# Antibody Fv Variants Against Dynein Light Chain Roadblock

The target was dynein light chain roadblock from jawed vertebrates (Gnathostomata).

Target sequence: MVGEAAAVLPGSAEVEETLKRIQSQKGVQGIIVVNSEGIPIKSTMDNSTTIQYAGLMHSFIMKARSTVRDIDPQNDLTFLRIRSKKNEIMVAPDKDYFLIVIQNPTE

Starting Fv, numbered sequentially along each chain: VH: QVQLVQSGAEVKKPGASVKVSCKASGYSFTDYDIHWVRQAPGQGLEWMGYIFPKFDWIKYNEKFKGKATMTSDTSASTAYMELSSLRSDDTAVYYCARDQLVGHAMDYWGQGTTVTVSS VL: DIVMTQSPSTLSASVGDRVTITCKASQSISNLLAWYQQKPGKAPKLLISDATTLQSGVPSRFSGSGSGTEFTLTISSLQPDDFATYFCQQYDKAPFTFGQGTKLEIK

Backbone model:
Amino acid sequence: MVGEAAAVLPGSAEVEETLKRIQSQKGVQGIIVVNSEGIPIKSTMDNSTTIQYAGLMHSFIMKARSTVRDIDPQNDLTFLRIRSKKNEIMVAPDKDYFLIVIQNPTE
Amino acid sequence: QVQLVQSGAEVKKPGASVKVSCKASGYSFTDYDIHWVRQAPGQGLEWMGYIFPKFDWIKYNEKFKGKATMTSDTSASTAYMELSSLRSDDTAVYYCARDQLVGHAMDYWGQGTTVTVSS
Amino acid sequence: DIVMTQSPSTLSASVGDRVTITCKASQSISNLLAWYQQKPGKAPKLLISDATTLQSGVPSRFSGSGSGTEFTLTISSLQPDDFATYFCQQYDKAPFTFGQGTKLEIK
């Protein structure tokens, strides 16, 4: 669902409208785009919330990516999903960026 | 050394358009936001929006949607802001400024471009 | 929109004085507050980011404090170069609004 939207974001002239469209999908609470260093470059949420999620998730994503590559050097992480009591956090790598989506756990 | 150099002052009549340029040097142009801020004569600062040049991602202050159009040319390391349908209350100094990343302050500013709209 | 209210609007002081300028946000902005100095005919200059972090090259007599909704800029011993207009700006939630400014004048 969300992973396909991440693949089409580069080059958008009005990314605000694109992120609003994805944000309007059922159960999506927020969307964050981070660079390879874990620094947020775009978000549908306020900056304080964005910084919190980006910082925490970057460490986790990098470990997950290295784990996949250590098991098989010809493999690479394409999708990570963390489901918790209150939400589900989905991460999709896209070249030099990560798309982080916070959504309802039933989705 | 980070530097933002803006185009020169403009005098325009009501109804015209103006395009202000902001040429960046000393850093990786596509990796940082360029913000636009205006300051009317004797007034404070007003945030207009930003562009992320790598993908032309833009956020406008709603007040300026339809008035301002932000673009960039990554090959020239230059950001642009075009103001359309100029009115006398568009008279101001327009600044560009670099934002290091989301949730950061604007650390380097251009010298400003004075746009005067007079009939 | 988050309203940023500075006080005082104008402040008269002498070289060597300690001065304090305050900035109030209409809602919490965490620590995402910057202070800028602007002299006539010049662009604003970033002094402090994230409420308390002194920008490189800014004299140590400048300091910032606060979080949430109330913030202060303090100049511990005024120098002739410090007579200028000072602005706060929040960058938590767009539009990234500025305070109306505080003009610091020679007494």
């Amino acid at each position: 669902m969300v992973g396909e939207a991440a693949a089409v974001l580069p080059g958008s002239a009005e990314v605000e409208e694109t992120l609003k469209r994805i944000q309007s999908q059922k159960g999506v609470q927020g969307i964050i785009v981070v660079n390879s260093e874990g620094i947020p470059i775009k978000s549908t949420m306020d900056n304080s919330t964005t910084i919190q999620y980006a910082g925490l998730m970057h460490s986790f994503i990098m470990k997950a990516r290295s784990t996949v590559r250590d098991i098989d050097p010809q493999n690479d992480l394409t999708f990570l999903r963390i489901r918790s009591k209150k939400n589900e956090i989905m991460v999709a790598p896209d070249k030099d960026y990560f798309l982080i989506v916070i959504q309802n756990p039933t989705e | 050394q980070v530097q933002l150099v803006q185009s020169g002052a403009e005098v325009k009549k009501p109804g015209a358009s103006v395009k202000v340029s902001c040429k960046a040097s000393g850093y990786s142009f596509t990796d940082y936001d360029i913000h636009w801020v205006r300051q009317a004569p004797g007034q404070g600062l007003e945030w207009m929006g930003y562009i992320f040049p790598k993908f032309d991602w833009i956020k406008y202050n709603e007040k300026f949607k339809g008035k301002a159009t932000m673009t960039s040319d990554t090959s020239a390391s230059t950001a642009y802001m075009e103001l359309s349908s100029l009115r006398s209350d568009d008279t101001a100094v327009y600044y560009c400024a670099r934002d290091q990343l989301v949730g950061h302050a604007m650390d380097y500013w251009g010298q400003g471009t004075t746009v005067t709209v007079s009939s | 929109d988050i309203v940023m209210t500075q006080s005082p609007s104008t402040l008269s002081a002498s070289v060597g004085d300690r001065v304090t300028i305050t900035c109030k946000a209409s809602q919490s902005i965490s620590n995402l507050l910057a202070w800028y100095q602007q002299k006539p005919g010049k662009a604003p200059k970033l002094l402090i980011s994230d409420a308390t972090t002194l920008q490189s090259g800014v004299p140590s007599r400048f300091s910032g404090s606060g979080s949430g909704t109330e913030f202060t800029l303090t100049i511990s011993s005024l120098q002739p170069d410090d007579f200028a207009t000072y602005f706060c700006q929040q960058y938590d939630k767009a539009p990234f609004t500025f305070g109306q400014g505080t003009k610091l004048e020679i007494k």

All structures and binding effects were computed, not measured.

## 1. Light-chain Y91P

In the prediction, the light-chain Y91P variant seemed to bind less strongly than the starting design. The backbone of light-chain Y91 had formed a hydrogen bond to target N47, whereas the proline variant could not be placed reliably on the target. Proline restricts backbone geometry and may have distorted this part of CDR-L3. The start remained the working design.

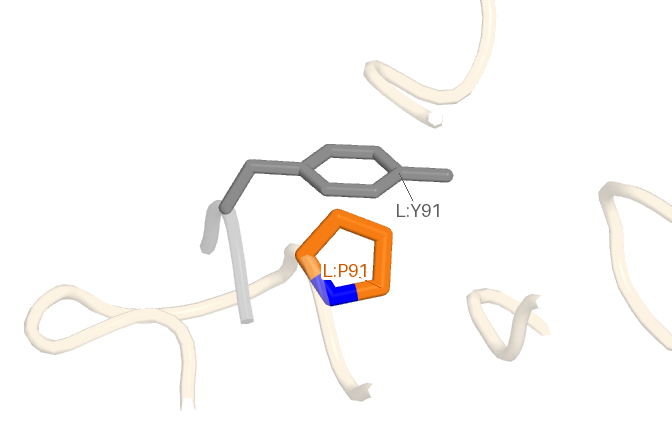
Light-chain Y91P is shown with no target residue near enough to draw; close-ups have the old side chain in gray, the new one in orange and target residues in blue. These views use one predicted model apiece and draw its polar contacts as dashes; the text counts only contacts that most of the models share.

## 2. Heavy-chain Q100L/light-chain D92N

Heavy-chain Q100L/light-chain D92N, assessed against the target, gave a predicted gain in affinity and became the working design. Heavy-chain position 100 made no persistent target contact with either side chain. Light-chain D92 had hydrogen-bonded to target N47 and S48, but had held its negative charge close to target D46. Asparagine kept those bonds and packed against D46. Relief of charge repulsion was a plausible explanation, although neither mutation was tested alone.

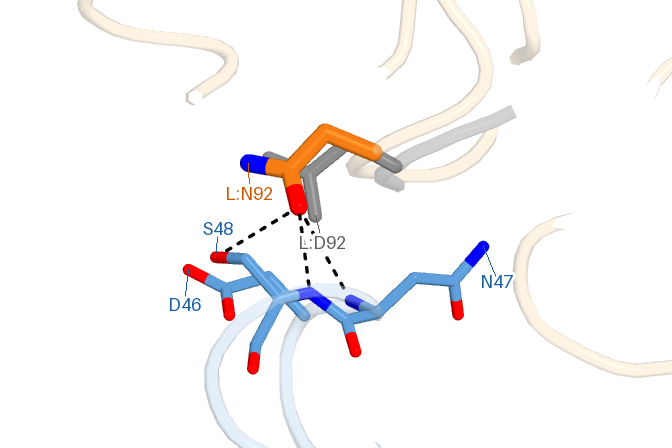
Light-chain D92N is shown with target D46, N47 and S48.

## 3. Heavy-chain W57F

Computed binding strength for heavy-chain W57F seemed lower than for the working design. The CDR-H2 tryptophan had rested against target V15, I41 and K42, while phenylalanine only grazed K42. Heavy-chain V102 also lost its contact with target I41. The smaller ring apparently could not span this largely nonpolar surface.

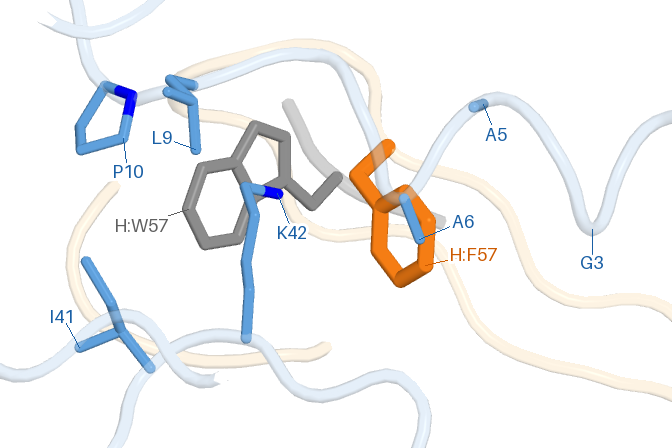
Heavy-chain W57F is shown with target residues including L9, P10, I41 and K42.

## 4. Heavy-chain G103V

The heavy-chain G103V variant lost affinity in the model. The CDR-H3 glycine had only brushed target N47 and I51. Valine found no lasting contact, and its neighbor, heavy-chain V102, came away from target P40, I41 and N47. Glycine probably mattered for the loop shape or close approach that it allowed.

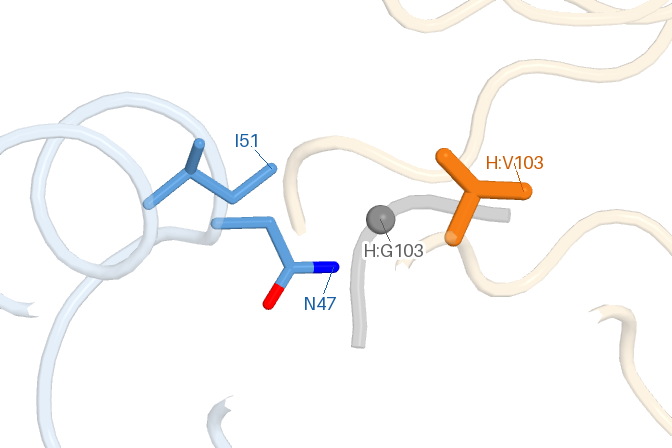
Heavy-chain G103V is shown beside target N47 and I51.

## 5. Heavy-chain G103R

According to the prediction, heavy-chain G103R made the binder far worse at holding the target. Glycine had sat at the edge of target N47 and I51, but arginine yielded no dependable bound structure from which to read new contacts. A long, charged side chain was presumably hard to accommodate where there had been only a hydrogen atom.

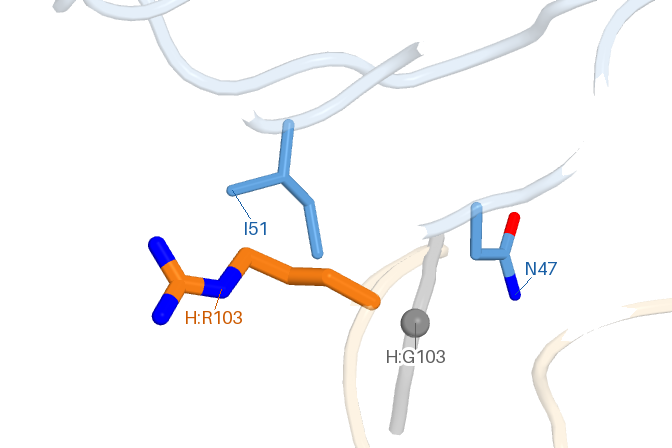
Heavy-chain G103R is shown beside target N47 and I51.

## 6. Light-chain F96V

Predicted binding under light-chain F96V was impaired. The CDR-L3 phenylalanine had made only glancing contact with target N47, and valine made none consistently. So small a change did little to explain the loss. This position commonly lies between an antibody's variable domains, so the ring may have supported the neighboring loops.

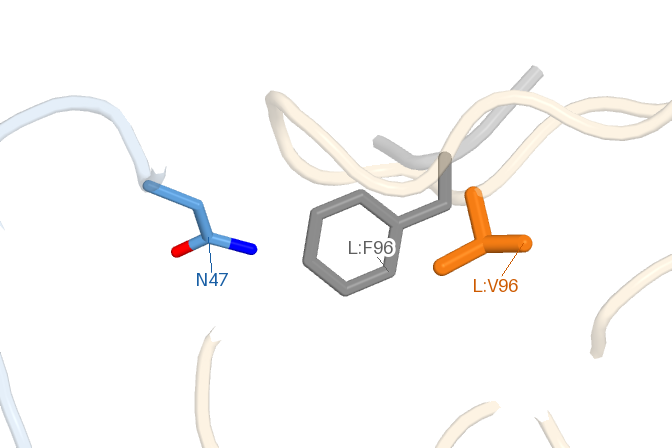
Light-chain F96V is shown with target N47.

## 7. Heavy-chain F55Y/light-chain Y91S

The modelled heavy-chain F55Y/light-chain Y91S variant seemed to bind far less strongly than the working design. Heavy-chain F55 had lain against target Y97, and the light-chain Y91 backbone had bonded to target N47. With both replaced, no trustworthy binding arrangement emerged. The added hydroxyl may have suited its surroundings poorly, or losing the light-chain ring may have loosened CDR-L3; the two effects could not be separated.

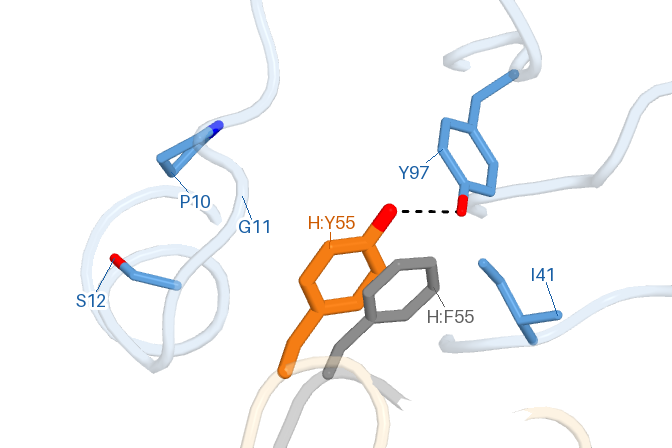
Heavy-chain F55Y is shown with target P10, G11, S12, I41 and Y97.

## 8. Heavy-chain F55W

Heavy-chain F55W, evaluated against the target, brought a computed gain in affinity and was carried forward. Where phenylalanine had packed against target Y97, tryptophan reached target S12, V15, V33, I41 and K42. Its broad indole ring appeared well suited to bridging the nonpolar side chains of a helix and the nearby strands.

The surrounding interface shifted too. Heavy-chain D33 gained a salt bridge to target K42, heavy-chain F52 packed against the same lysine, and heavy-chain W57 met target E16. Heavy-chain W57 and V102 both gave up contact with target I41. The benefit may therefore have come from the rearrangement as well as from the larger ring.

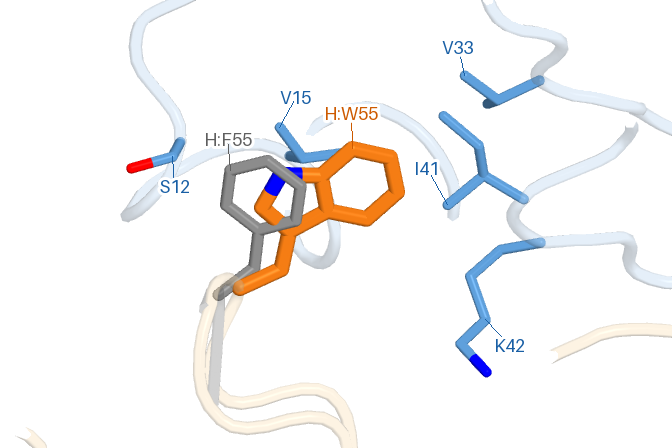
Heavy-chain F55W is shown with target S12, V15, V33, I41 and K42, with the old binder superimposed on the new pose.

## 9. Heavy-chain K54D

Predicted binding strength for heavy-chain K54D appeared lower than for the working design. Lysine had lightly touched target S12, and aspartate lay just as loosely by target Y97, so direct contacts did not explain the result. Reversing the charge close to heavy-chain D56 may have unsettled CDR-H2.

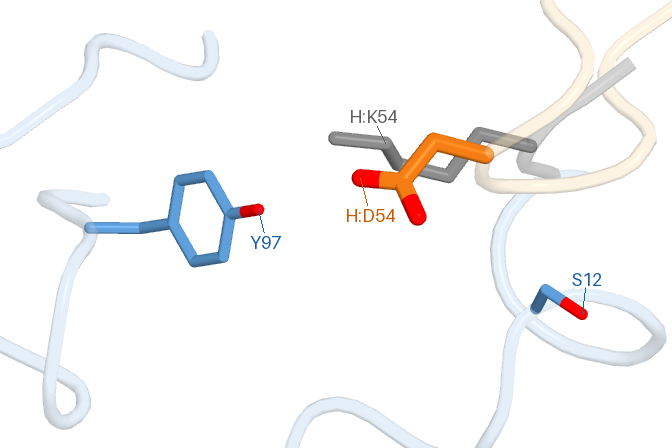
Heavy-chain K54D is shown with target S12 and Y97.

## 10. Heavy-chain G103L

The heavy-chain G103L variant lost a great deal of predicted affinity. Unlike glycine, which had skimmed target N47 and I51, leucine packed against target P40 and N47. However, heavy-chain V102 lost its hold on target N47 and T50, so the new contacts seemed to come at a neighbor's expense. Together with the valine and arginine variants, this suggested that a bulky side chain here disturbed the fit of CDR-H3.

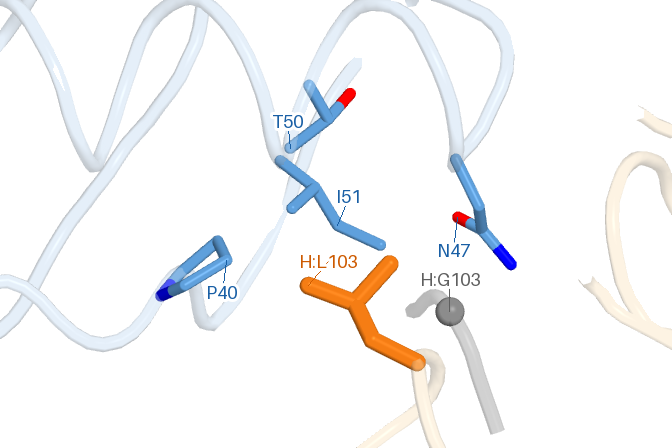
Heavy-chain G103L is shown with target P40, N47, T50 and I51.

## 11. Light-chain N92S

By the calculation, light-chain N92S left the binder much worse at holding the target. Asparagine had packed against target D46 and formed hydrogen bonds with target N47 and S48, including their backbones. The serine variant gave no reliable complex. Aspartate and asparagine, which are similar in length, had both supported these bonds, so serine was probably too short to maintain them.

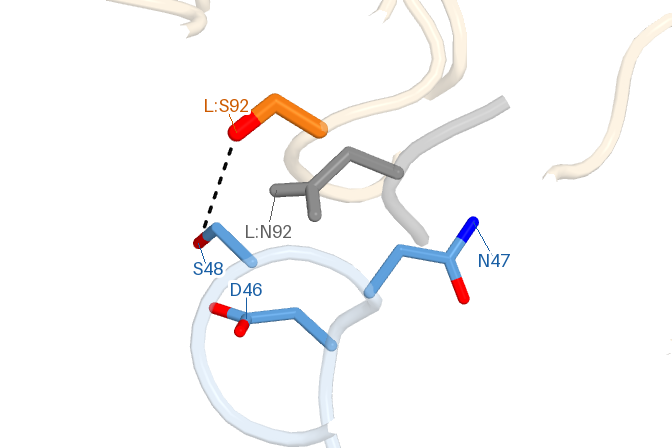
Light-chain N92S is shown with target D46, N47 and S48.

## 12. Heavy-chain D56N

Modelled binding under heavy-chain D56N was improved, and the mutation joined the working design. Both side chains made only marginal contact with target E16, so no new interaction accounted for the gain. Charges act beyond touching distance, however, and removing a carboxylate near that glutamate may have eased repulsion while preserving side-chain shape.

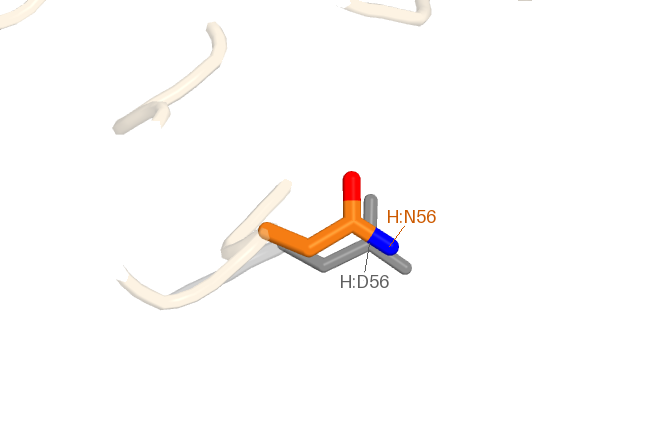
Heavy-chain D56N is shown with no target residue close enough to be drawn.

## 13. Heavy-chain F52L

It seemed from the prediction that heavy-chain F52L bound far less strongly than the working design. Phenylalanine had pressed against target I41 and K42, whereas leucine scarcely reached I41. Target K42 also lost its salt bridge with heavy-chain D33 and its packing with heavy-chain Y50, and heavy-chain W55 parted from target V15. Renewed contacts from heavy-chain W57 and V102 to target I41 did not compensate. The flat ring probably helped organize the residues around the target lysine.

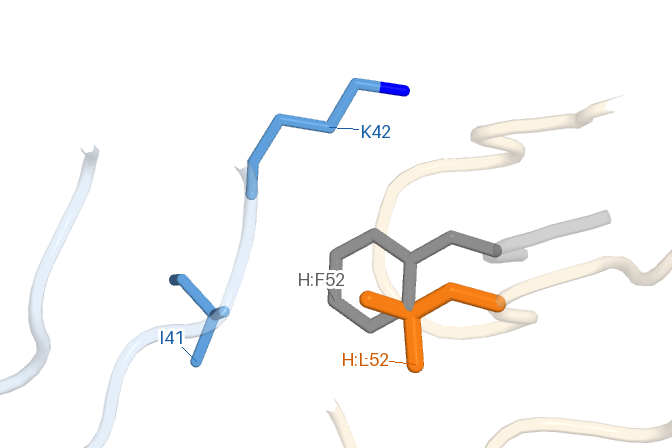
Heavy-chain F52L is shown with target I41 and K42.

## 14. Heavy-chain W55I

Heavy-chain W55I, modelled against the target, showed a large loss in affinity. In the working design, tryptophan had covered target S12, V15, V33, I41, K42 and Y97. Isoleucine kept only faint contact with S12, V15 and Y97. Hydrophobic character alone was apparently insufficient, and the earlier comparison with phenylalanine likewise pointed to the value of a broad ring.

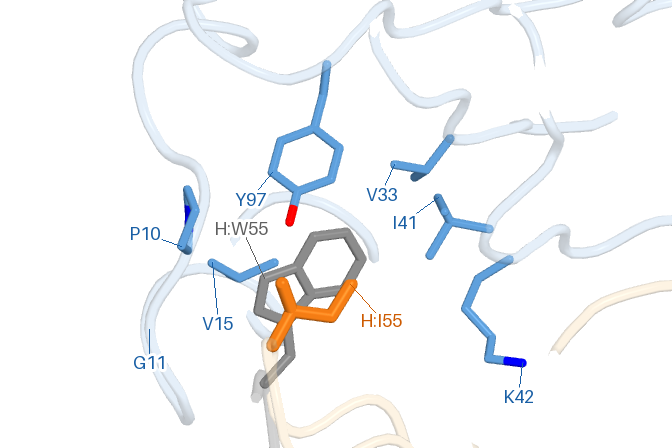
Heavy-chain W55I is shown with target residues including V15, V33, I41, K42 and Y97.

## 15. Heavy-chain Y50P

Expected binding strength for heavy-chain Y50P was lower than for the working design. Tyrosine had lain against target K42, while proline made no sustained contact with the target. The mutation removed part of the aromatic surface around that lysine and may also have strained the backbone at the base of CDR-H2.

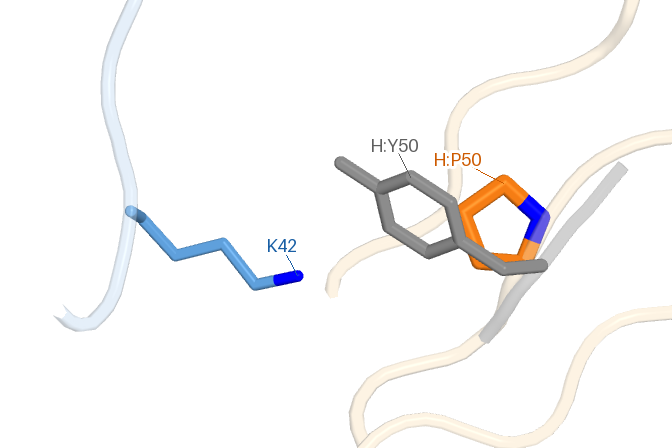
Heavy-chain Y50P is shown with target K42.

## 16. Heavy-chain N56F/light-chain L32F

The heavy-chain N56F/light-chain L32F variant lost affinity sharply in the prediction. Heavy-chain F56 remained at the fringe of target E16, and light-chain F32 met target N47, S48 and I51, as leucine had. Elsewhere, heavy-chain W57 exchanged target E16 for S43, light-chain K93 gained contact with target D46, and heavy-chain V102 lost target N47. Added bulk may have shifted the fit, but the loss could not be assigned to either mutation.

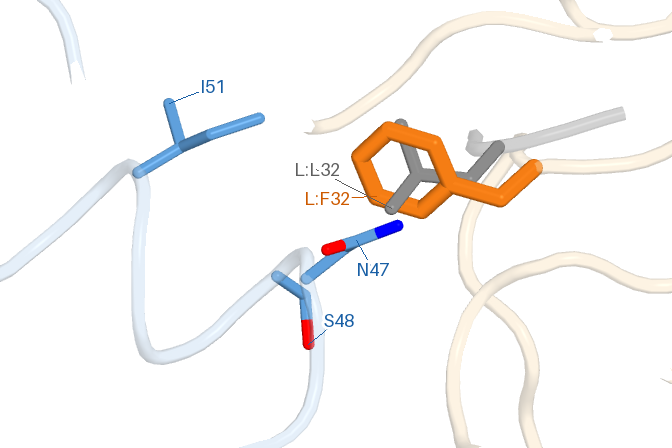
Light-chain L32F is shown with target N47, S48 and I51.

## The final design and the target's preferences

The best design combined heavy-chain F55W/D56N/Q100L with light-chain D92N, and its predicted binding was far better than that of the start.

Final sequences: VH: QVQLVQSGAEVKKPGASVKVSCKASGYSFTDYDIHWVRQAPGQGLEWMGYIFPKWNWIKYNEKFKGKATMTSDTSASTAYMELSSLRSDDTAVYYCARDLLVGHAMDYWGQGTTVTVSS VL: DIVMTQSPSTLSASVGDRVTITCKASQSISNLLAWYQQKPGKAPKLLISDATTLQSGVPSRFSGSGSGTEFTLTISSLQPDDFATYFCQQYNKAPFTFGQGTKLEIK

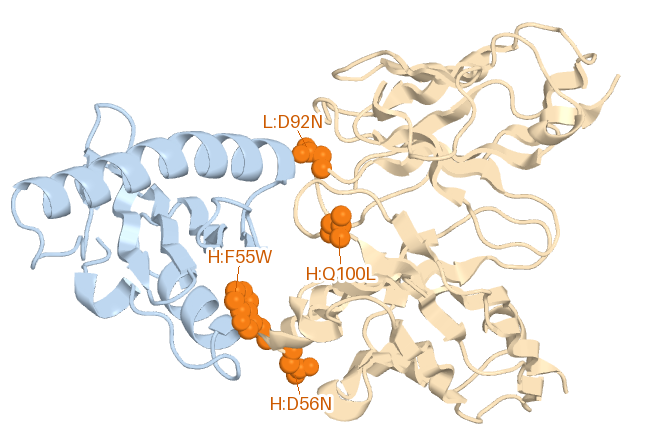
The whole final complex is shown with the target in pale blue, the binder in pale orange and the side chains that differ from the start as orange spheres.

The predictions favored an aromatic CDR-H2 over the target surface formed by V15, V33, I41 and K42. Tryptophan was preferred at heavy-chain position 55, where it covered that patch, and at heavy-chain position 57, where it finally lay against target E16, L19 and K42. Heavy-chain Y50 and F52 supplied further rings around target K42, and heavy-chain D33 paired with its charge.

Around target D46, N47 and S48, the models favored asparagine at light-chain position 92, a neutral side chain able to keep the hydrogen bonds. The light-chain Y91 backbone and the nonpolar side chains of light-chain L32 and heavy-chain V102 completed this patch. Heavy-chain G103 and light-chain F96 were best retained despite their sparse contacts, while the separate contribution of heavy-chain L100 remained unknown.

The predictions argued against shrinking the interface aromatics, adding bulk at heavy-chain position 103, shortening light-chain N92, or placing proline at heavy-chain position 50 or light-chain position 91. They also disfavored aspartate at heavy-chain positions 54 and 56, and probably at light-chain position 92, where it faced the like charge of target D46.